A nanobody against YchJ

The target is the UPF0225 protein YchJ from Nitrosophilus labii: MAPDALTLMKSRYCAYATGKVHYIIKTTHPDNSDYTEDTKRWKEDIALFCKNTDFLKLTVLQFIDGKEEAYVTFSAILSSGELKEKSRFLKKDGKWLYVDGEFN

The starting binder is a 120-residue nanobody: QVQLQESGGGLVQAGGSLRLSCAASGSILSYRASGWYRQAPGKQRELLASISRNGKTKYADSVKDRFTISRDNAKNTVYLQINSLKPEDTAVYYCNSGIRVFSRISLPYWGQGTQVTVSS

Computed backbone of the complex, before any changes:
């Protein structure tokens, strides 16, 4: 498991880029508003996204670390355009998980 | 196969309101996030509002006080209420449905769009 939220964010970016669908679900916090225990459709949708998207560049703009809550602001250049986000991460049972992000 | 159809656009005077609808075949919208975008001529498509699978909404700052996204799961339809319309709101409005990649709705389920034209 990732040692901090920055490492987790980078690993999730790589997981999207390489189609590691199970990793995205495994690293999503239950408080995420799209979280579902019925993962079959969720996996299919992630796989479709990964198949149709190239990941071109990642730039980390800010990392605000913490013991139980952390934030990473980044810019990603995808084949579908630029994605800029301040992502929020929470620690659950000793593991960093992605919760949500803000329009930046 | 998912198909999305936008409707509810039209010509409206400045200050007016419209309710845009995005109907989908099947029950697919209840399992996914959905969003509304617009594209004016010569501009890039911009995200206006999103609604998550569990109903959480988010808005672009430019529209948050005037636009409201909602979803009716029984009708498999997502709505965008657009109030206090200005000429600069003139655009083709699109709905999109998919998963969130980070905070953005990403995926191939787009409608063909509905035109909103705001006269001064």
């Amino acid at each position: 498991m990732a040692p901090d939220a920055l490492t987790l964010m980078k690993s999730r970016y790589c997981a999207y880029a390489t189609g590691k669908v199970h990793y995205i679900i495994k690293t999503t916090h239950p408080d995420n508003s799209d979280y579902t225990e019925d993962t079959k459709r969720w996996k299919e949708d992630i796989a479709l996204f990964c198949k149709n998207t190239d990941f071109l560049k990642l730039t980390v703009l800010q990392f605000i670390d913490g013991k139980e809550e952390a934030y990473v602001t980044f810019s990603a250049i995808l084949s579908s355009g630029e994605l800029k986000e301040k992502s929020r991460f929470l620690k659950k049972d000793g593991k960093w998980l992605y919760v949500d992000g803000e329009f930046n | 196969q998912v198909q999305l159809q936008e409707s509810g656009g039209g010509l409206v005077q400045a200050g007016g309101s419209l309710r845009l609808s995005c109907a989908a075949s099947g029950s697919i919208l209840s399992y996914r996030a959905s969003g509304w975008y617009r594209q004016a001529p010569g501009k890039q498509r911009e995200l206006l509002a999103s609604i998550s699978r569990n109903g959480k909404t988010k808005y672009a700052d430019s529209v948050k006080d005037r636009f409201t996204i909602s979803r009716d799961n029984a009708k498999n339809t997502v709505y965008l209420q657009i109030n206090s319309l200005k000429p600069e709101d003139t655009a083709v409005y699109y709905c999109n449905s998919g998963i969130r990649v980070f905070s953005r709705i990403s995926l191939p389920y787009w409608g063909q769009g509905t035109q909103v034209t705001v006269s001064s």

The site spans target helices bearing Tyr16, Asp45 and Phe49, strands bearing Leu83, Glu85 and Tyr98, and loops around Ser33 and Phe103. Numbering runs sequentially along each chain, not by an antibody scheme. Each round mutates the best design so far, mostly in the binder's loops CDR1, CDR2 and CDR3, and is judged against it. All structures and outcomes are computed, and none has been confirmed by experiment.

1. In what direction, if any, would Tyr59 to Trp, Arg104 to Trp and Ser106 to Gly move predicted binding? Upward, by a lot. In CDR3, Arg104 meets only the target's Leu83, whereas Trp104 also covers Phe49, Ser80 and Gly81, and a broad ring plausibly suits this largely nonpolar patch. Gly106 gives up most of serine's contact with target Phe49, while either residue at position 59 just grazes target Phe103. The credit cannot be divided here, and all three mutations are carried forward.

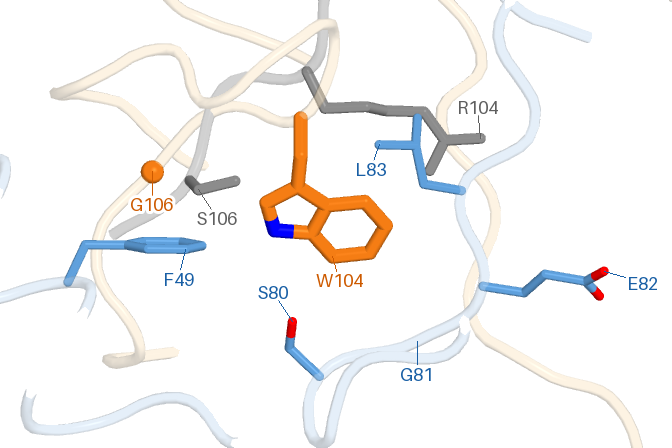
Arg104 to Trp and Ser106 to Gly near Phe49, Ser80 and Leu83, with old side chains gray, new ones orange and target residues blue. In every panel, a dashed line is a polar contact in that particular model; the text follows the consensus of the predictions, so the two can differ.

2. Does predicted binding get better or worse with Lys58 to Thr, Trp59 to Tyr and Ser103 to Gly? Worse. In CDR2, Lys58 forms salt bridges with the target's Asp100 and Glu102 and a hydrogen bond to its Gly101 backbone, all lost with the short, neutral threonine. Gly103 keeps a backbone bond to target Glu85 but lacks serine's side-chain bond. Any of the three mutations could contribute.

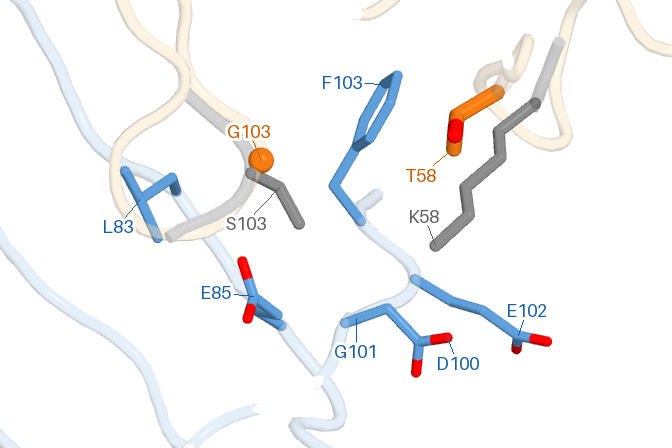
Lys58 to Thr and Ser103 to Gly, with target Glu85, Asp100 and Glu102.

3. Would Asn54 to Ser be expected to help or hurt the interaction? Hurt. Asn54 in CDR2 rests against the target's Ser33, and their backbones share a hydrogen bond. Serine hardly reaches that residue. Since a backbone bond disappears, asparagine may be supporting the local loop shape.

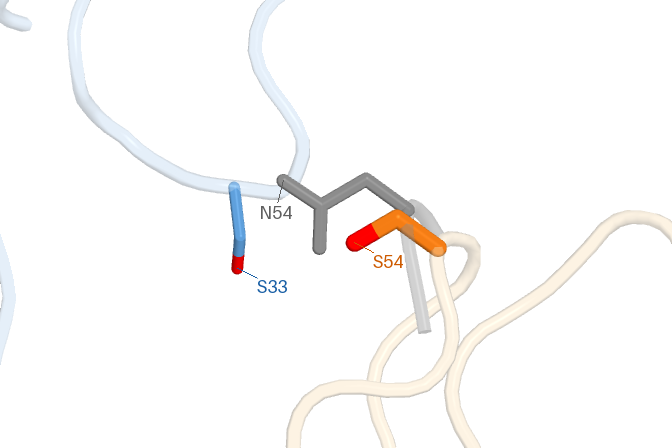
Asn54 to Ser beside target Ser33.

4. True or false: Ala33 to Arg would boost predicted affinity. False; it falls sharply. Ala33 in CDR1 only brushes the target's Asp34. Arginine gains a salt bridge there and a hydrogen bond to target Ser33, but the binder's Ser52 and Arg53 lose their own bonds to that loop. The long side chain seems to crowd out its neighbours.

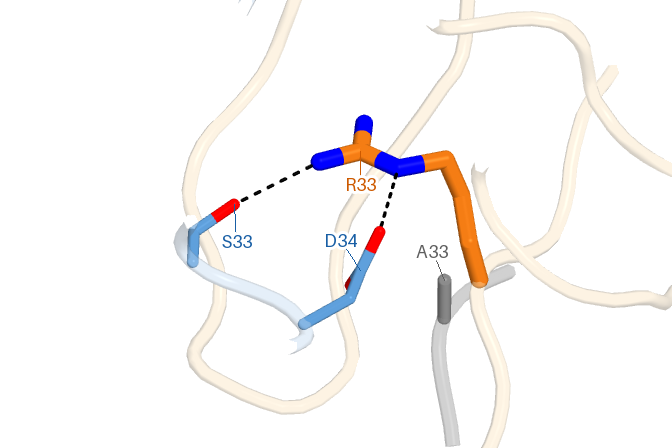
Ala33 to Arg with target Ser33 and Asp34.

5. What effect does Ile99 to Phe have on modelled binding? An unfavourable one. Ile99 in CDR3 nestles against Asp45, Ile46 and Phe49 of a target helix. Phenylalanine keeps Asp45 and reaches Trp42 but leaves the other two, suggesting that a compact, branched side chain fits better than a flat ring.

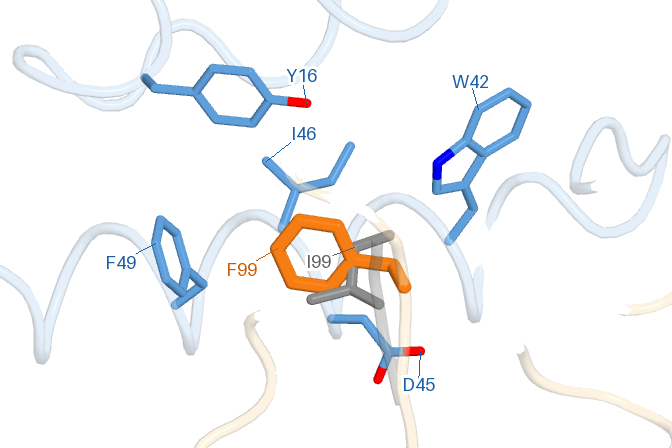
Ile99 to Phe near target Trp42, Asp45, Ile46 and Phe49.

6. Do Trp59 to Tyr, Ser103 to Gly and Pro108 to Gln strengthen or weaken the predicted complex? They weaken it greatly. Tyr59 drifts from the target's Phe103, Gly103 trades the side-chain bond to target Glu85 for a backbone bond to Tyr98, and Gln108 loses proline's contact with target Asn52. The whole binder shifts, and no one mutation can be blamed.

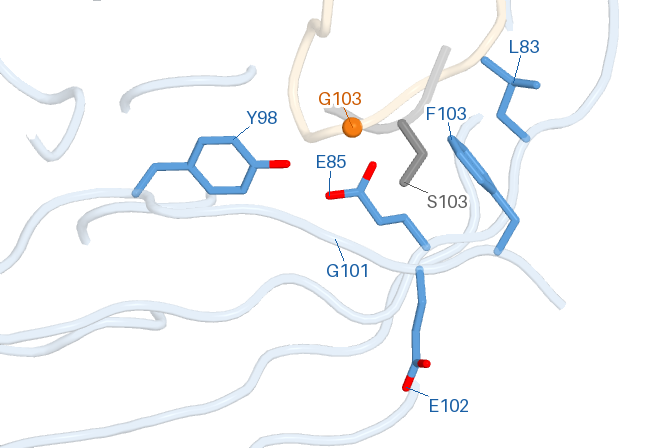
Ser103 to Gly with target Glu85 and Tyr98.

7. Which way, if any, would Tyr109 to His move computed binding? Downward. Tyr109, late in CDR3, lightly touches the target's Asn52, and the smaller histidine makes no lasting contact. The binder's Arg53 also loses a bond to the backbone of target Tyr35, so the cost may be partly indirect.

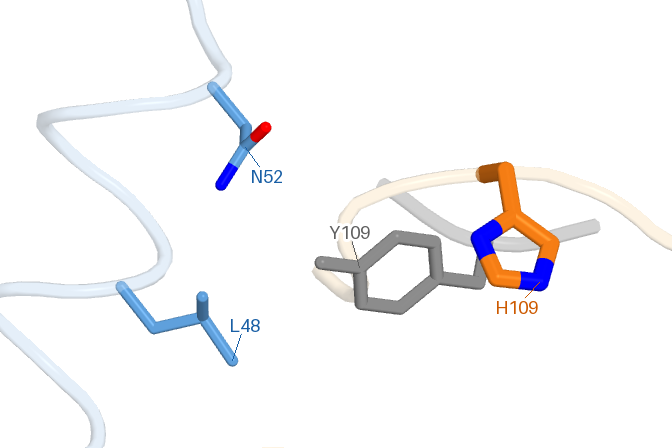
Tyr109 to His near target Leu48 and Asn52.

8. Is binding likely to get better or worse with Pro108 to Glu? Better, by prediction. Proline lies against the target's Asn52, while glutamate has no stable partner, so local contacts do not explain the gain. Elsewhere, the binder's Arg100 pairs with target Glu102, Tyr31 meets target Arg41, and Arg32 moves away from the like charge of Arg41, although some hydrogen bonds are lost. Glu108 is carried forward.

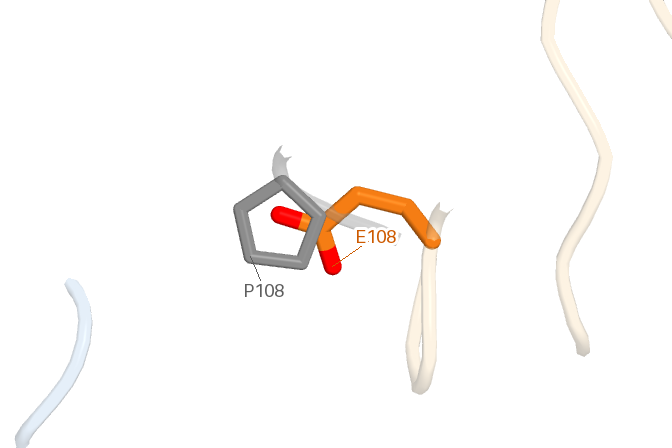
Pro108 to Glu, with the old binder laid onto the new pose and no target residue close enough to draw.

9. Would Ser103 to Thr help or hurt the modelled interaction? Hurt, and badly. Threonine keeps serine's hydrogen bonds to the target's Glu85 and adds bonds to the backbone of its Gly101 and Glu102. However, the binder's Phe102 loses target Tyr98, and Trp104 loses target Phe49 and Leu78. The extra methyl group may unsettle both flanking rings.

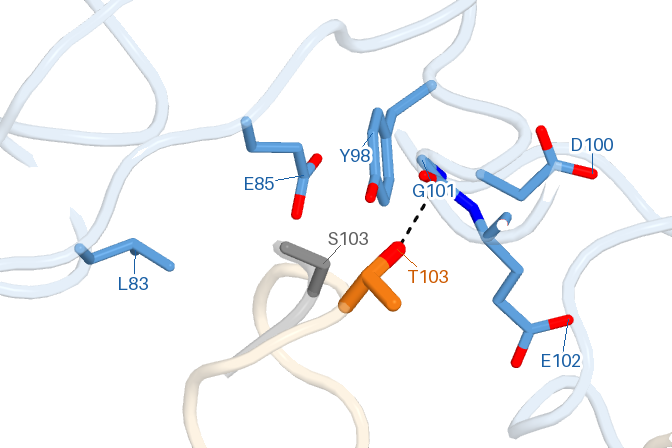
Ser103 to Thr with target Glu85, Gly101 and Glu102.

10. True or false: Trp59 to Tyr, Phe102 to Trp and Trp104 to Arg would raise predicted affinity. False; it drops steeply. Beforehand, Phe102 fills a target pocket that includes Tyr13, Tyr16, Phe74, Leu83 and Tyr98, and Trp104 covers the adjacent patch. The variant cannot be placed reliably on the target, so its contacts offer no explanation.

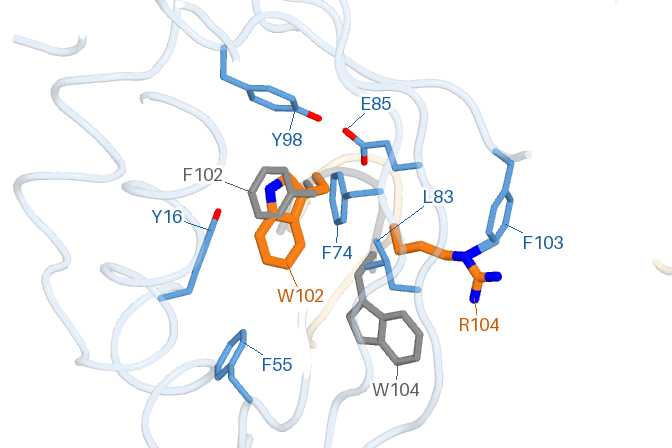
Phe102 to Trp and Trp104 to Arg, with target Tyr16, Phe74, Leu83 and Tyr98.

11. How would you characterise the predicted effect of Phe102 to Trp alone? Strongly unfavourable. Tryptophan stays in the pocket, gaining the target's Phe55 but losing Met9 and Arg12. The binder's Ser103 pulls away from target Gly101 and Glu102, and Arg100 loses its salt bridge to Glu102. In this version of CDR3, the larger ring appears to displace its neighbours.

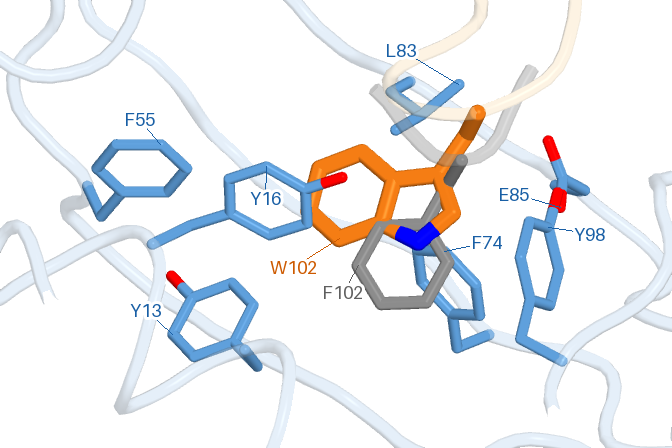
Phe102 to Trp among target Tyr13, Tyr16, Phe55, Phe74 and Tyr98.

12. Does Phe102 to Val strengthen or weaken the computed complex? It weakens it severely. Valine touches only the target's Tyr16 and Phe49, abandoning most of the pocket, and the binder changes position. A small aliphatic side chain probably cannot fill a space lined with so many aromatic rings.

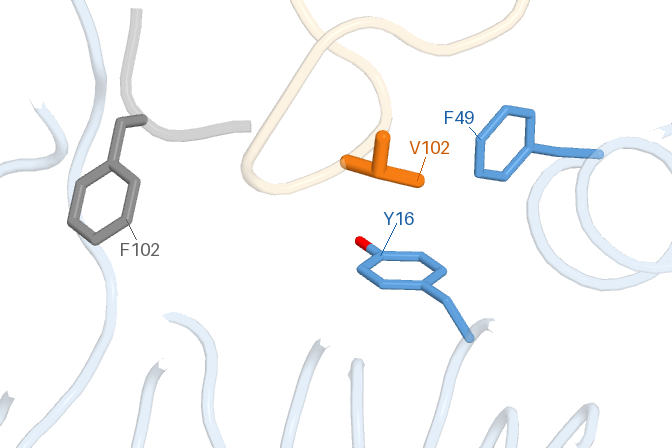
Phe102 to Val near target Tyr16 and Phe49, with the old binder laid onto the new pose.

13. In what direction would Ile28 to Asp shift predicted binding? Downward. Neither residue at this CDR1 position keeps contact with the target. Elsewhere, the binder's Tyr31 leaves target Arg41 and Arg100 loses target Glu102, while Lys56 gains a salt bridge to target Asp100. These scattered changes give no clear cause.

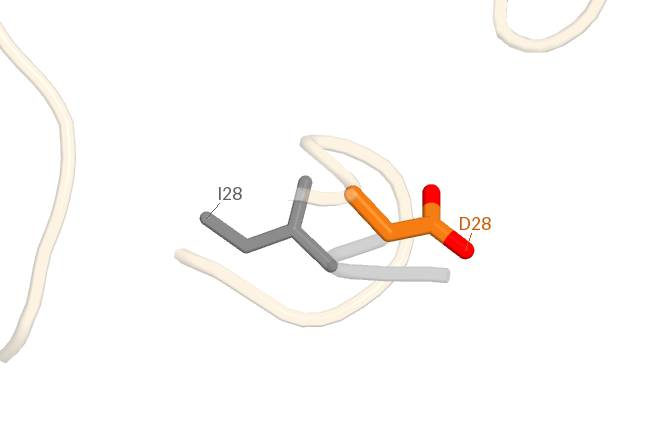
Ile28 to Asp, with no target residue close enough to draw.

14. Would you expect better or worse binding with Tyr31 to Val, Ser103 to Gly and Trp104 to Ala? Much worse, according to the prediction. The mutations remove a hydrogen-bonding ring at the target's Arg41, the hydroxyl at its Glu85 and the ring over its Phe49 and Leu83. No dependable binding arrangement emerges, and the three effects cannot be separated.

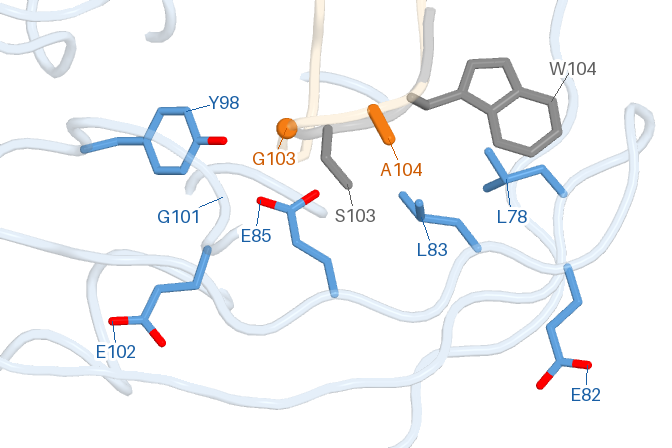
Ser103 to Gly and Trp104 to Ala, with target Leu78, Leu83 and Glu85.

15. Is Val101 to Pro predicted to help or hurt? Hurt, heavily. Val101 sits against the target's Tyr16, Phe49 and Phe55, whereas the proline variant has no trustworthy placement. Proline is also nonpolar, but it restricts the backbone and lacks an amide hydrogen, which may distort CDR3 just before the pocket.

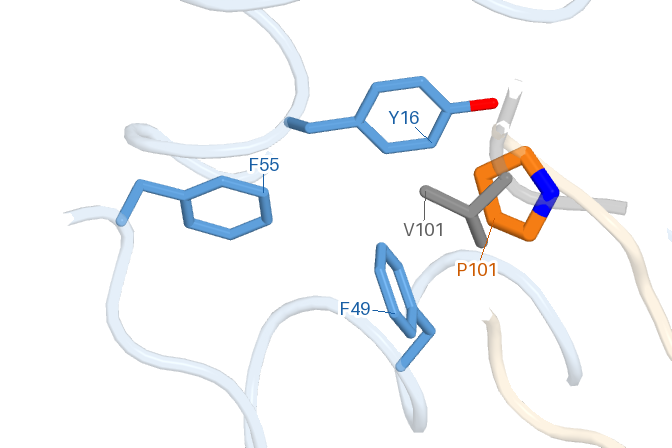
Val101 to Pro with target Tyr16, Phe49 and Phe55.

16. True or false: Gly98 to Asp would increase computed affinity. False; the decrease is large. Gly98, early in CDR3, skims the target's Asp34, and the variant's position on the target is uncertain. Aspartate may be too bulky here, or may be repelled by the target's acidic Asp34 and Asp45.

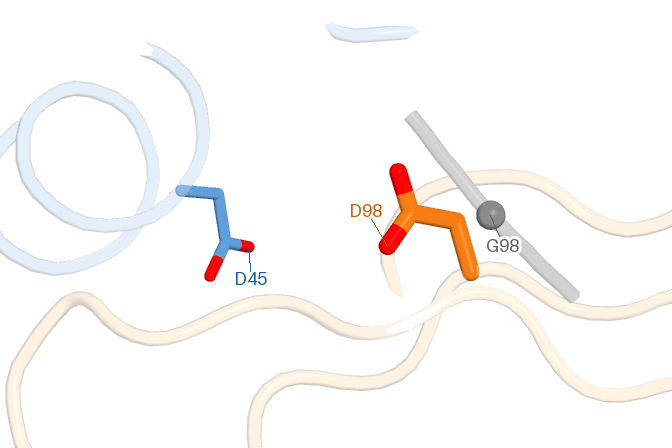
Gly98 to Asp near target Asp45, with the variant laid onto the earlier design's pose.

17. What do Tyr31 to Val, Arg100 to Gly and Trp104 to Ala do to modelled binding? It suffers greatly. Besides removing the two rings lost in round 14, this variant strips away the arginine that lies against the target's Asp34 and pairs with its Glu102. Again no reliable complex is found, and each mutation's share is unknown.

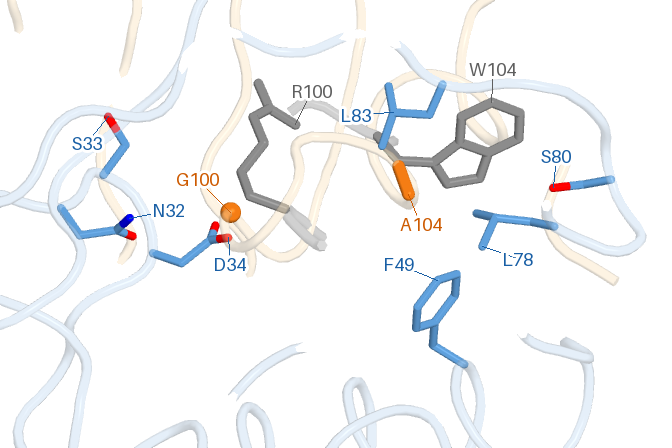
Trp104 to Ala and Arg100 to Gly, with target Asp34, Phe49 and Leu83.

18. Does Trp59 to Tyr alone strengthen or weaken the predicted complex? It weakens it markedly. Trp59 in CDR2 only grazes the target's Phe103, and tyrosine loses even that, which hardly explains so large an effect. Tryptophan may instead support the binder's own shape. This mutation could also account for some of the losses in rounds 2, 6 and 10.

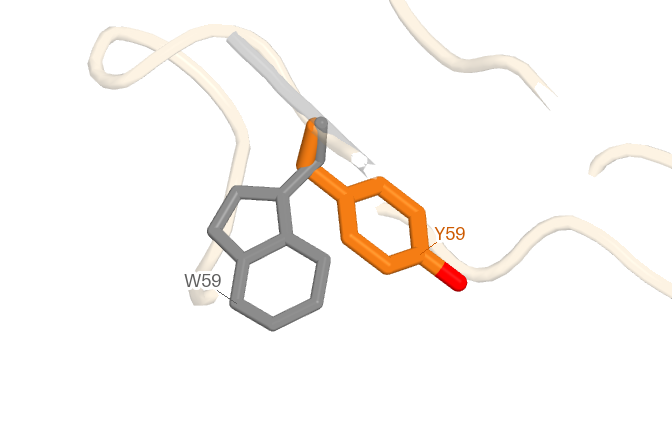
Trp59 to Tyr, with the old binder laid onto the new pose and no target residue close enough to draw.

19. Which way would Ile28 to Asp, Phe102 to Trp and Glu108 to Pro together move predicted binding? Upward. Asp28 stays clear of the target, Trp102 holds phenylalanine's pocket contacts except Met9, and Pro108 meets target Asn52 and Ser80. The binder's Ser52 and Asn54 regain hydrogen bonds to target Ser33, though Lys58 and Arg100 each lose a salt bridge. The first two mutations each hurt alone and the third undoes an earlier gain, so their effects seem interdependent, perhaps through the shape of CDR3. All three are kept.

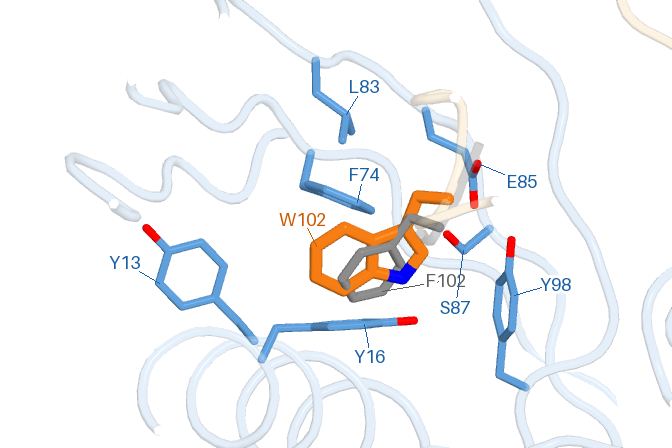
Phe102 to Trp among target Tyr13, Tyr16, Phe74, Leu83 and Tyr98.

The design from round 19 is the best overall: QVQLQESGGGLVQAGGSLRLSCAASGSDLSYRASGWYRQAPGKQRELLASISRNGKTKWADSVKDRFTISRDNAKNTVYLQINSLKPEDTAVYYCNSGIRVWSWIGLPYWGQGTQVTVSS

It differs from the start by Ile28 to Asp, Tyr59 to Trp, Phe102 to Trp, Arg104 to Trp and Ser106 to Gly. It is predicted to bind far better, with a confidently modelled interface.

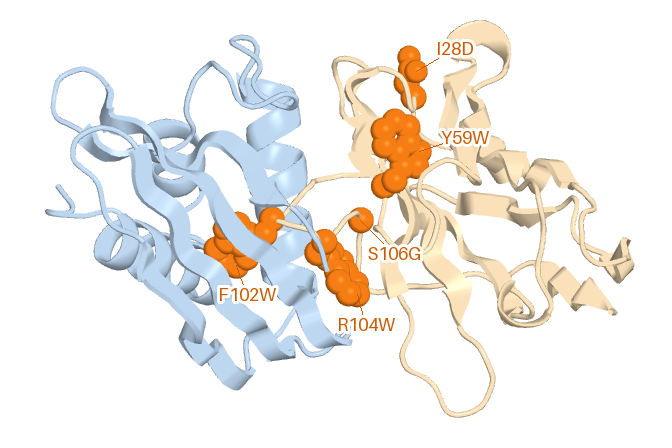
The final complex, with the target pale blue, the binder pale orange and side chains that differ from the start as orange spheres.

For this target, the predictions favour an interface carried by binder residues 99 to 104. Ile99 and Val101 supply compact nonpolar side chains around the target's Phe49. Position 102 needs an aromatic ring for the pocket of target Tyr13, Tyr16, Phe74 and Tyr98, with tryptophan favoured only alongside Asp28 and Pro108. Ser103 offers a small hydroxyl to target Glu85, and Trp104, though never tested alone, covers target Phe49 and Leu83.

Around that core, the favoured designs keep the binder's Lys56, Lys58 and Arg100 near acidic target residues, Asn54 at target Ser33 and Tyr109 at target Asn52. They also keep Trp59, despite its minimal contact. The predictions argue against arginine at binder position 33, aspartate at 98, phenylalanine at 99, proline at 101, valine at 102 and threonine at 103. An added salt bridge or hydrogen bond is no predicted gain when neighbouring residues lose their fit.